# Substitutions in an antibody Fv against FliS

The target is the flagellar secretion chaperone FliS from Borreliaceae.

Target sequence: MIAKENIYKQTQINTSNPLSILIMLYDKAIQDLKVAKELIQDGNWQNGIKANEKIFHAQEIITELMSTLNFEQGGNISTNLLSIYSFLNKELENVLLKKEIHKIDNVIKQLQILNLAWKKLGKKENNITHNKLGINIVS

Starting Fv, with heavy (HC) and light (LC) chains each numbered sequentially: VH: QVQLVQSGAEVKKPGASVKVSCKAFGYSLTGYLIHWVRQAPGQGLEWVGWIDFDDGDTNYAQKFQGRVTMTRDTSISTAYMELSRLRSDDTAVYYCARSYFPFSAFRIWGQGTMVTVSS VL: DIQMTQSPSSVSASVGDRVTIACRASESIKLRLNWYQQRPGKAPQLLIYAAFMLQSGVPSRFSGSGSGTDFTLTINSLQPEDFATYYCQQNTNGIATFGGGTKLEIK

Folding the sequences together gives this model.
Amino acid sequence: MIAKENIYKQTQINTSNPLSILIMLYDKAIQDLKVAKELIQDGNWQNGIKANEKIFHAQEIITELMSTLNFEQGGNISTNLLSIYSFLNKELENVLLKKEIHKIDNVIKQLQILNLAWKKLGKKENNITHNKLGINIVS
Amino acid sequence: QVQLVQSGAEVKKPGASVKVSCKAFGYSLTGYLIHWVRQAPGQGLEWVGWIDFDDGDTNYAQKFQGRVTMTRDTSISTAYMELSRLRSDDTAVYYCARSYFPFSAFRIWGQGTMVTVSS
Amino acid sequence: DIQMTQSPSSVSASVGDRVTIACRASESIKLRLNWYQQRPGKAPQLLIYAAFMLQSGVPSRFSGSGSGTDFTLTINSLQPEDFATYYCQQNTNGIATFGGGTKLEIK
């Protein structure tokens, strides 16, 4: 495997502003889910195993997004994001356990909507929004 | 599904070294970290360190720095922990555990390897 | 290193009881708190990750709460298989530390 599966580890070491790290995590989760969807459509059992690994990787990324929320600074936004992330991970679990493949599209769409919102905020407002949402990569 | 199977129990004398193995069955360890955690009889869990299975990078708890070496063999999906200059208080069960990120929960654990250090 | 203080060190309880176990971090770890169950002679097993999220296959009688420095594991309506030792754990910055454990014993 040429591409590193631990993109968050590399990003953490290099330290960038938290919003750029957030966007990279969203992009990677979306990419993994799109690959999983293509693998499922091919229909053989080996691609099914690879698809499940991609779905698992996306779940780990979403778990990191929720684990770093800052409730002291984020208030209702952090609470809403926690609810969204928890729901998305449960939906992906249903794909893994119940083969509810159509749920992948809904998860991708929701992640894309959030990612676009973050990209727009990055162009207008910088440091304050990062701190309110509690996405802080500095060790 | 995914299983981490560890090497068998070891009995060592003080001053010796021990090397414990942790092999994945069914799946590769590529893209994962392997943590090592020990538990002395009747005691709690103590983190020893991790190894990144892809590049061999390691991070050791300060207490074990200089005595522990973690390695891996990617061709057989196996991680190793070697502890040197053994003392009687190194008597413990040694577990391996897998995580995806360094910060992720330890979702899969090996069965443990008892290491007894006695004269 | 971040210190994890777990209390109580042991609890006696009966089947059907509600039990809470506390875990405190020496500095904020946000939601990066995990709970493990260890039955005698067995490896630990993940129960809860990200302070709140139940691991797949864990019964809903288990729940986690808290953020920052103060965390709680709650077991509603104890079952015979719940008598075990419970550990909290953080791994912020890639350095893991465990709480001292809470042994849950049958009364």
């Amino acid at each position: 495997m040429i591409a590193k599966e631990n993109i968050y580890k590399q990003t953490q070491i290099n330290t960038s502003n938290p919003l750029s790290i957030l966007i990279m995590l969203y992009d990677k989760a979306i990419q993994d889910l799109k690959v999983a969807k293509e693998l499922i459509q091919d229909g053989n059992w080996q691609n099914g195993i690879k698809a499940n690994e991609k779905i698992f990787h996306a779940q780990e990324i979403i778990t990191e997004l929720m684990s770093t929320l800052n409730f002291e600074q984020g208030g209702n936004i952090s609470t809403n994001l926690l609810s969204i992330y928890s729901f998305l991970n449960k939906e992906l679990e249903n794909v893994l356990l119940k083969k509810e493949i159509h749920k992948i599209d809904n998860v991708i769409k929701q992640l894309q909507i959030l990612n676009l919102a973050w990209k727009k905020l990055g162009k207008k407002e910088n440091n304050i929004t990062h701190n309110k949402l509690g996405i802080n990569i500095v060790s | 599904q995914v299983q981490l199977v560890q090497s068998g129990a070891e009995v060592k004398k003080p001053g010796a070294s021990v090397k414990v193995s942790c092999k994945a069955f069914g799946y590769s360890l590529t893209g994962y970290l392997i943590h090592w955690v020990r538990q002395a009889p009747g005691q709690g869990l103590e983190w020893v360190g991790w190894i990144d299975f892809d590049d061999g990078d390691t991070n050791y708890a300060q207490k074990f720095q200089g005595r522990v070496t973690m390695t891996r063999d990617t061709s057989i999906s196996t991680a190793y922990m070697e502890l040197s200059r053994l003392r009687s208080d190194d008597t413990a069960v040694y577990y391996c555990a897998r995580s995806y990120f360094p910060f992720s929960a330890f979702r899969i654990w090996g069965q443990g390897t008892m290491v007894t250090v006695s004269s | 290193d971040i210190q994890m203080t777990q209390s109580p060190s042991s609890v006696s309880a009966s089947v059907g009881d509600r039990v809470t176990i506390a875990c405190r971090a020496s500095e904020s770890i946000k939601l990066r708190l995990n709970w493990y169950q260890q039955r005698p002679g067995k490896a630990p097993q993940l129960l809860i990750y990200a302070a709140f999220m139940l691991q797949s296959g864990v019964p809903s009688r288990f729940s986690g709460s808290g953020s920052g420095t103060d965390f709680t594991l709650t077991i509603n309506s104890l079952q015979p298989e719940d008598f075990a030792t419970y550990y909290c754990q953080q791994n912020t910055n890639g350095i893991a530390t465990f709480g001292g454990g809470t042994k849950l014993e049958i009364k």

All structures and effects on binding here are computed predictions, not laboratory measurements.

## 1. HC Y100L

Once HC Y100L is introduced, the predicted interaction with FliS weakens sharply. In the parent, this CDR-H3 tyrosine lies against target E5, H57 and E60; with leucine, the model finds no reliable binding mode. Leucine lacks both the flat ring and the hydroxyl, either of which may matter against such polar neighbours. The starting design remains the parent.

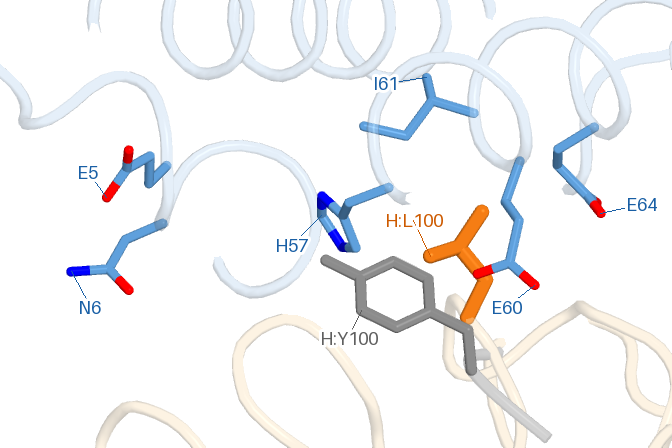
HC Y100L, with the old side chain gray, the new one orange, and target residues including E5, H57 and E60 blue. Throughout, dashed lines are the polar contacts of just the one model drawn; a bond that most other predictions lack is treated as absent in the text.

## 2. HC F53I/Y100R and LC K30N/L31I

This design, carrying HC F53I/Y100R and LC K30N/L31I, is predicted to bind far worse than the parent and is dropped. Besides HC Y100, it replaces LC K30, which rests on target T68, and LC L31, which contacts target S67 and F71. HC F53 has no consistent partner. The new complex is too uncertain to read, and no single substitution can be blamed.

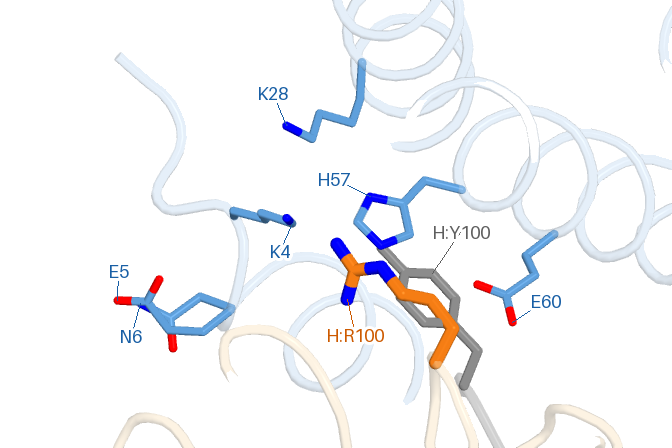
HC Y100R near target K4, E5, H57 and E60.

## 3. HC F101Y

Per the model, HC F101Y probably leaves recognition of FliS intact. The CDR-H3 phenylalanine sits among target Y8, E60 and I61, and tyrosine trades I61 for I7. Hydrogen bonds appear from HC Y32 to target E53 and from HC D52 to target Y8, without net benefit. The hydroxyl seems merely tolerated, and the parent stays.

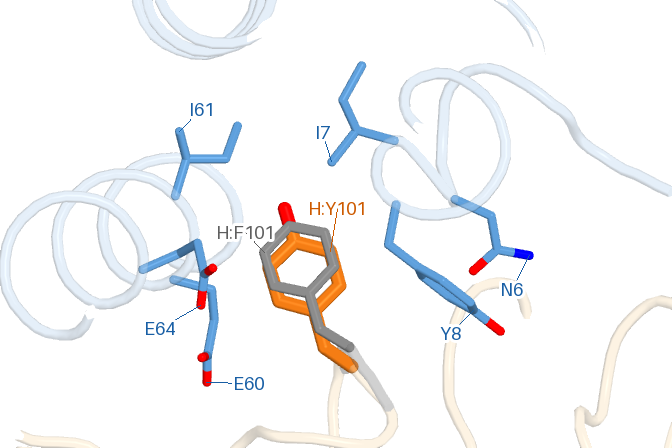
HC F101Y among target I7, Y8, E60 and I61.

## 4. LC K30R

For the LC K30R variant, predicted affinity rises above the parent's. This CDR-L1 side chain moves from target T68 to N70, in the loop just past the helix. Arginine keeps the charge, and its broader, flatter tip may suit that polar loop. Elsewhere, HC Y32 gains a hydrogen bond to target H57, while LC L31 loses its backbone bond to target S67. This design becomes the parent.

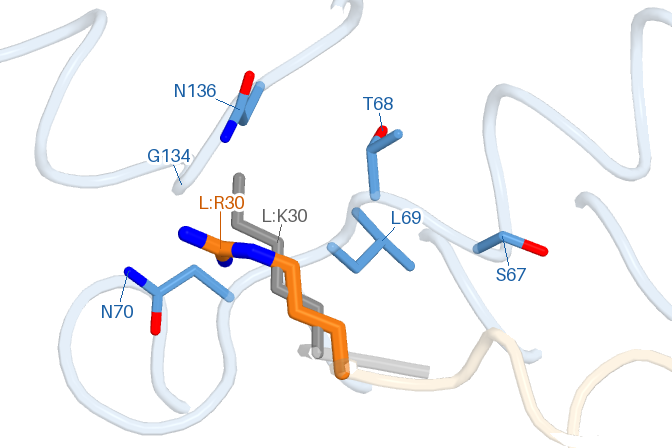
LC K30R beside target T68, L69 and N70.

## 5. HC Y100R

With HC Y100R in place, the modelled interaction becomes much weaker. The parent's tyrosine leans on target H57 and E60. Arginine might seem a natural partner for the glutamate, yet the Fv can no longer be placed with confidence. Charge apparently cannot replace the tyrosine's fit, and the parent is kept.

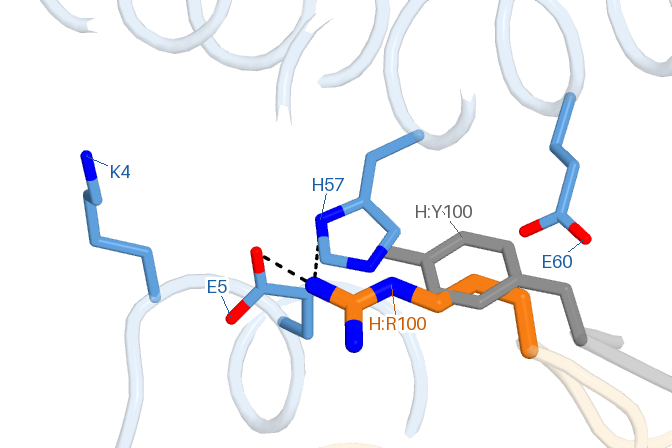
HC Y100R with target K4, E5, H57 and E60.

## 6. HC F101W

The Fv carrying HC F101W outperforms the parent in predicted binding. Tryptophan keeps phenylalanine's contacts with target Y8, I61 and E64, extends to K4, I7 and L25, and hydrogen-bonds to the E60 backbone. The larger indole probably fills this site better, and it brings an NH donor. HC S104 loses its hydrogen bond to target E60, while LC L31 regains its bond to target S67. The substitution is carried forward.

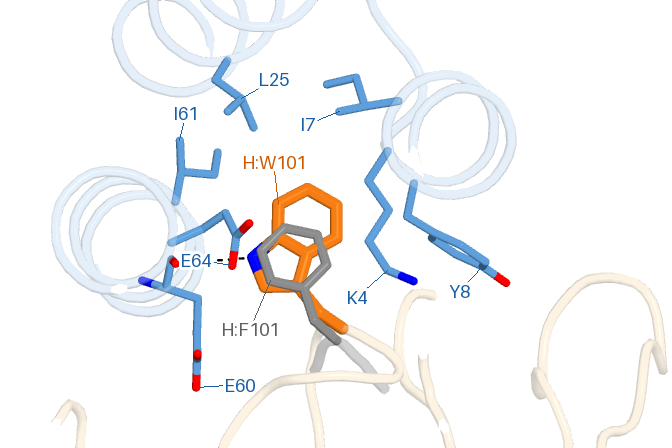
HC F101W among target I7, Y8, L25, E60 and I61.

## 7. HC W101L

According to the model, HC W101L probably impairs recognition. Leucine still touches target Y8, I61 and E64, but gives up K4, I7, L25 and the bond to the E60 backbone. HC S104 recovers its hydrogen bond to target E60, which seems insufficient compensation in this background. The parent keeps tryptophan.

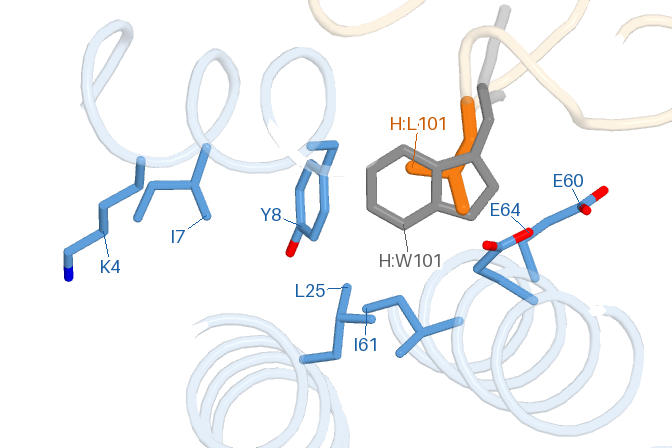
HC W101L among target Y8, L25, I61 and E64.

## 8. HC Y27R/Y100F and LC R30S/L31D

For HC Y27R/Y100F with LC R30S/L31D, computed affinity falls steeply, and no dependable pose emerges. In the parent, HC Y27 only grazes target E53, whereas HC Y100 engages target K4, H57 and E60, and the LC pair holds the stretch around target S67 to F71. With so much changed together, we cannot tell whether HC Y100 needs its hydroxyl. The design is set aside.

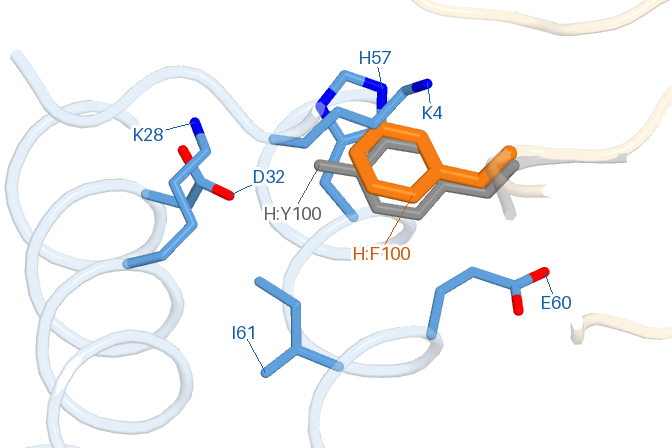
HC Y100F laid onto the parent's pose, near target K4, H57 and E60.

## 9. HC W50I/Y100E/S104R and LC Y49N

Once HC W50I/Y100E/S104R and LC Y49N are introduced, predicted binding weakens drastically, leaving no trustworthy complex. In the parent, HC W50 brushes target Y8 and Q12, HC S104 brushes target E60, and framework LC Y49 rests on target T63. Glutamate at HC 100 could repel target E60, though its effect is not isolated here. The parent stands.

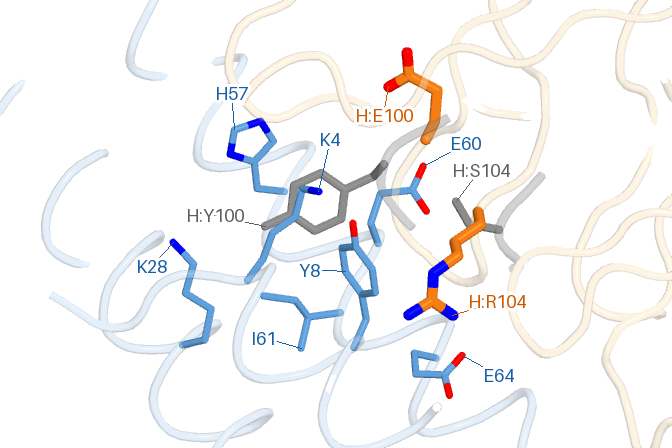
HC Y100E/S104R laid onto the parent's pose, near target H57, E60 and E64.

## 10. HC Y100R

Carrying HC Y100R, now beside HC W101, the Fv is predicted to bind far worse than the parent. The tyrosine contacts target K4, H57 and E60, and its backbone hydrogen-bonds to K4. With arginine, the pose again becomes uncertain. The neighbouring tryptophan apparently does not make the tyrosine dispensable, and nothing is carried forward.

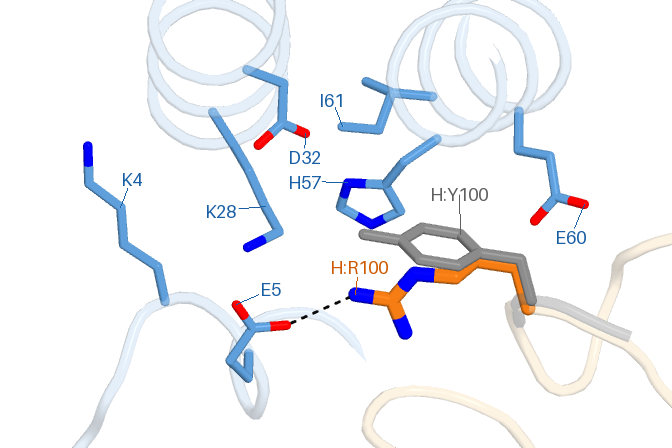
HC Y100R near target K4, K28, H57 and E60.

## 11. LC L31D

Per the model, LC L31D probably impairs recognition severely, with no well-defined complex. The parent's leucine nestles against target S67 and F71, and its backbone bonds to that of S67. Aspartate would put a charge against the phenyl ring, probably sacrificing hydrophobic contact while paying to shed water. Leucine is retained.

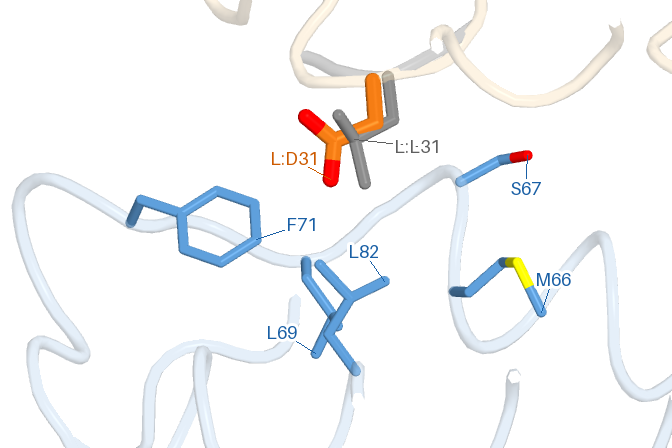
LC L31D laid onto the parent's pose, near target M66, S67 and F71.

## 12. HC S104A

For the HC S104A variant, expected affinity falls. Serine and alanine both only skim target E60 from CDR-H3, and HC Y27 even gains contact with target I49. The contacts do not explain the loss. Serine stays.

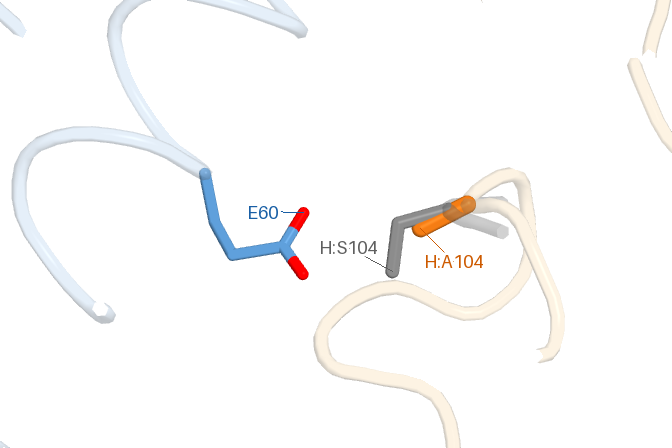
HC S104A beside target E60.

## 13. LC R30F

Introducing LC R30F greatly weakens the modelled interaction. Arginine lies along target T68, N70 and N136, all polar, whereas phenylalanine yields no reliable placement. A rigid, nonpolar ring is presumably a poor match for this surface. The parent is unchanged.

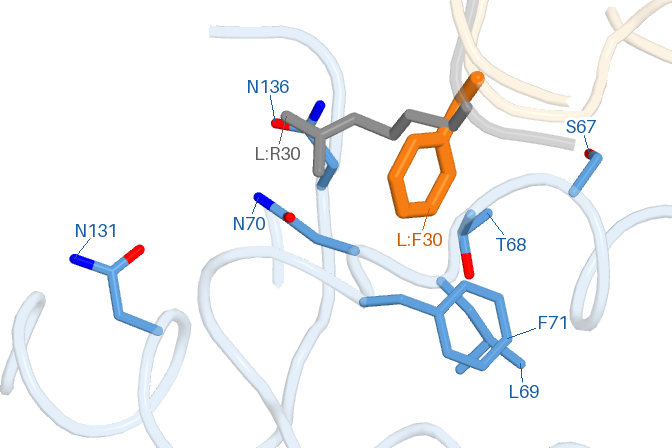
LC R30F near target T68, N70 and N136.

## 14. HC W101L/F103S and LC R32K/F52L

The design carrying HC W101L/F103S and LC R32K/F52L outperforms the parent in predicted binding and replaces it. HC L101 retains only target K4 and E64 from tryptophan's neighbours. HC S103 exchanges ring packing against target Y8 and E64 for a hydrogen bond to E64. LC K32 preserves the salt bridge to target E64, and LC L52, in CDR-L2, keeps target L82 while releasing M66 and S86.

Elsewhere, a like-charge approach between HC D54 and target E5 disappears, as does a salt bridge from HC D55 to target K9. Since HC W101L alone is unfavourable, its companions appear to compensate, perhaps through a better fit around target E64, but none can be credited individually.

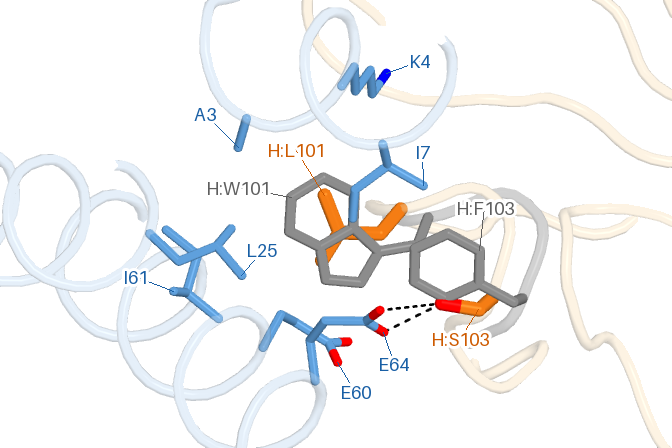
HC W101L/F103S near target K4, I61 and E64.

## 15. HC Y32N/D52V/R107N and LC R30Y

The model suggests that HC Y32N/D52V/R107N with LC R30Y greatly impairs recognition. In the parent, HC Y32 hydrogen-bonds to target E53 and H57, HC R107 forms a salt bridge with target E60, and both lie against target F56. HC D52 is marginal. None of the HC replacements holds a steady contact, the pose shifts, and LC Y30 meets target N136 instead of the T68 region. Losing the grip around target F56 plausibly contributes. The design is dropped.

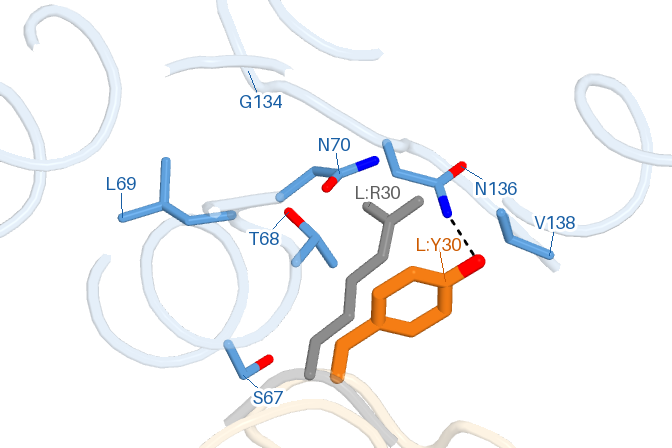
LC R30Y near target T68, N70 and N136.

## 16. HC A105P

For HC A105P, predicted affinity stays about level. The CDR-H3 alanine has no stable target contact, and proline only just reaches target E60, while LC R30 adds contact with target L69. The loop seems to accept the more constrained residue without profiting from it, so the parent is kept.

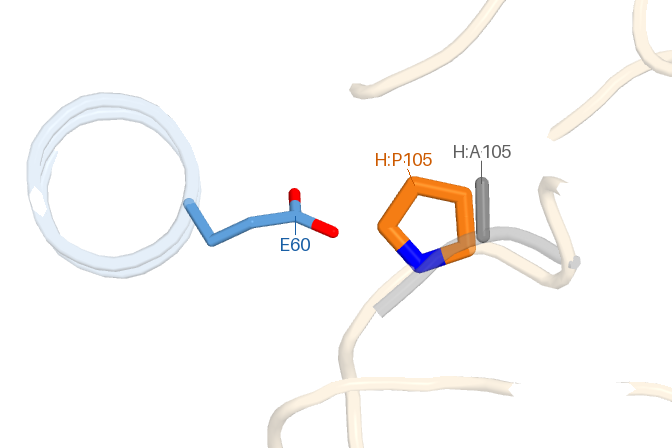
HC A105P beside target E60.

## 17. HC F53I/Y100R and LC R30N/K32R

Once HC F53I/Y100R and LC R30N/K32R are introduced, the predicted interaction weakens greatly. HC 53 remains out of steady contact. HC R100 still meets target H57 and E60, but the backbone bond to K4 is gone. LC N30 keeps a bond to the target T68 backbone while leaving N70 and K132, and LC R32 lacks the salt bridge to target E64. HC Y32 also loses target F56 and its bond to H57. Arginine at LC 32 makes that salt bridge in earlier parents, so its loss probably reflects the combination. The design is not kept.

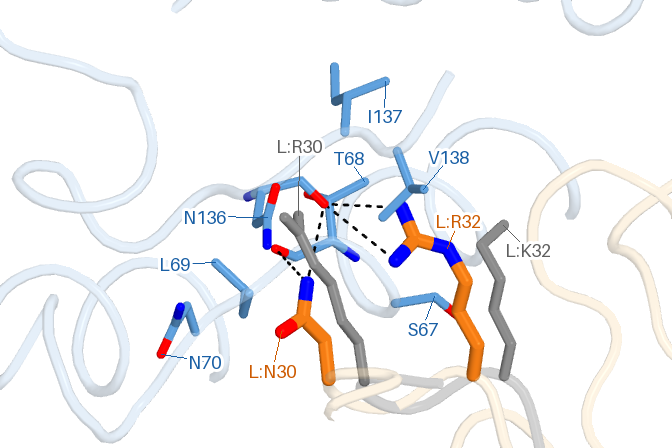
LC R30N/K32R near target S67, T68, L69 and N136.

## The final design and what FliS asks of a binder

The best is design 14, predicted to bind far better than the start, with a confidently modelled interface. Relative to the start, it carries HC F101L/F103S and LC K30R/R32K/F52L.

Final sequence: VH: QVQLVQSGAEVKKPGASVKVSCKAFGYSLTGYLIHWVRQAPGQGLEWVGWIDFDDGDTNYAQKFQGRVTMTRDTSISTAYMELSRLRSDDTAVYYCARSYLPSSAFRIWGQGTMVTVSS VL: DIQMTQSPSSVSASVGDRVTIACRASESIRLKLNWYQQRPGKAPQLLIYAALMLQSGVPSRFSGSGSGTDFTLTINSLQPEDFATYYCQQNTNGIATFGGGTKLEIK

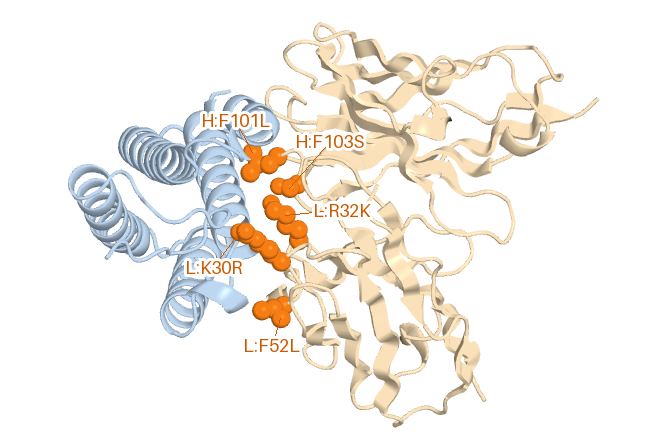
The final complex, with FliS pale blue, the Fv pale orange, and side chains that differ from the start as orange spheres.

The predictions favor a binder that follows the target helix from E53 to T68 and continues onto the next loop. The clearest preferences are tyrosine at HC 100 against target H57 and E60, hydrophobic leucine at LC 31 against target S67 and F71, and arginine at LC 30 along target T68 and N70. HC Y32 and HC R107, around target F56, also look worth keeping, although they are only changed in combination.

HC 101 depends on context: tryptophan does best among single substitutions, yet leucine serves in the best design, where HC S103 and a positive LC K32 both engage target E64. Nonpolar LC L52 and LC M53 cover target L82 and M66.

The predictions disfavor leucine or arginine at HC 100, aspartate at LC 31, phenylalanine at LC 30 and, less severely, alanine at HC 104. They favor keeping those positions as they are while varying the residues around target E64 together.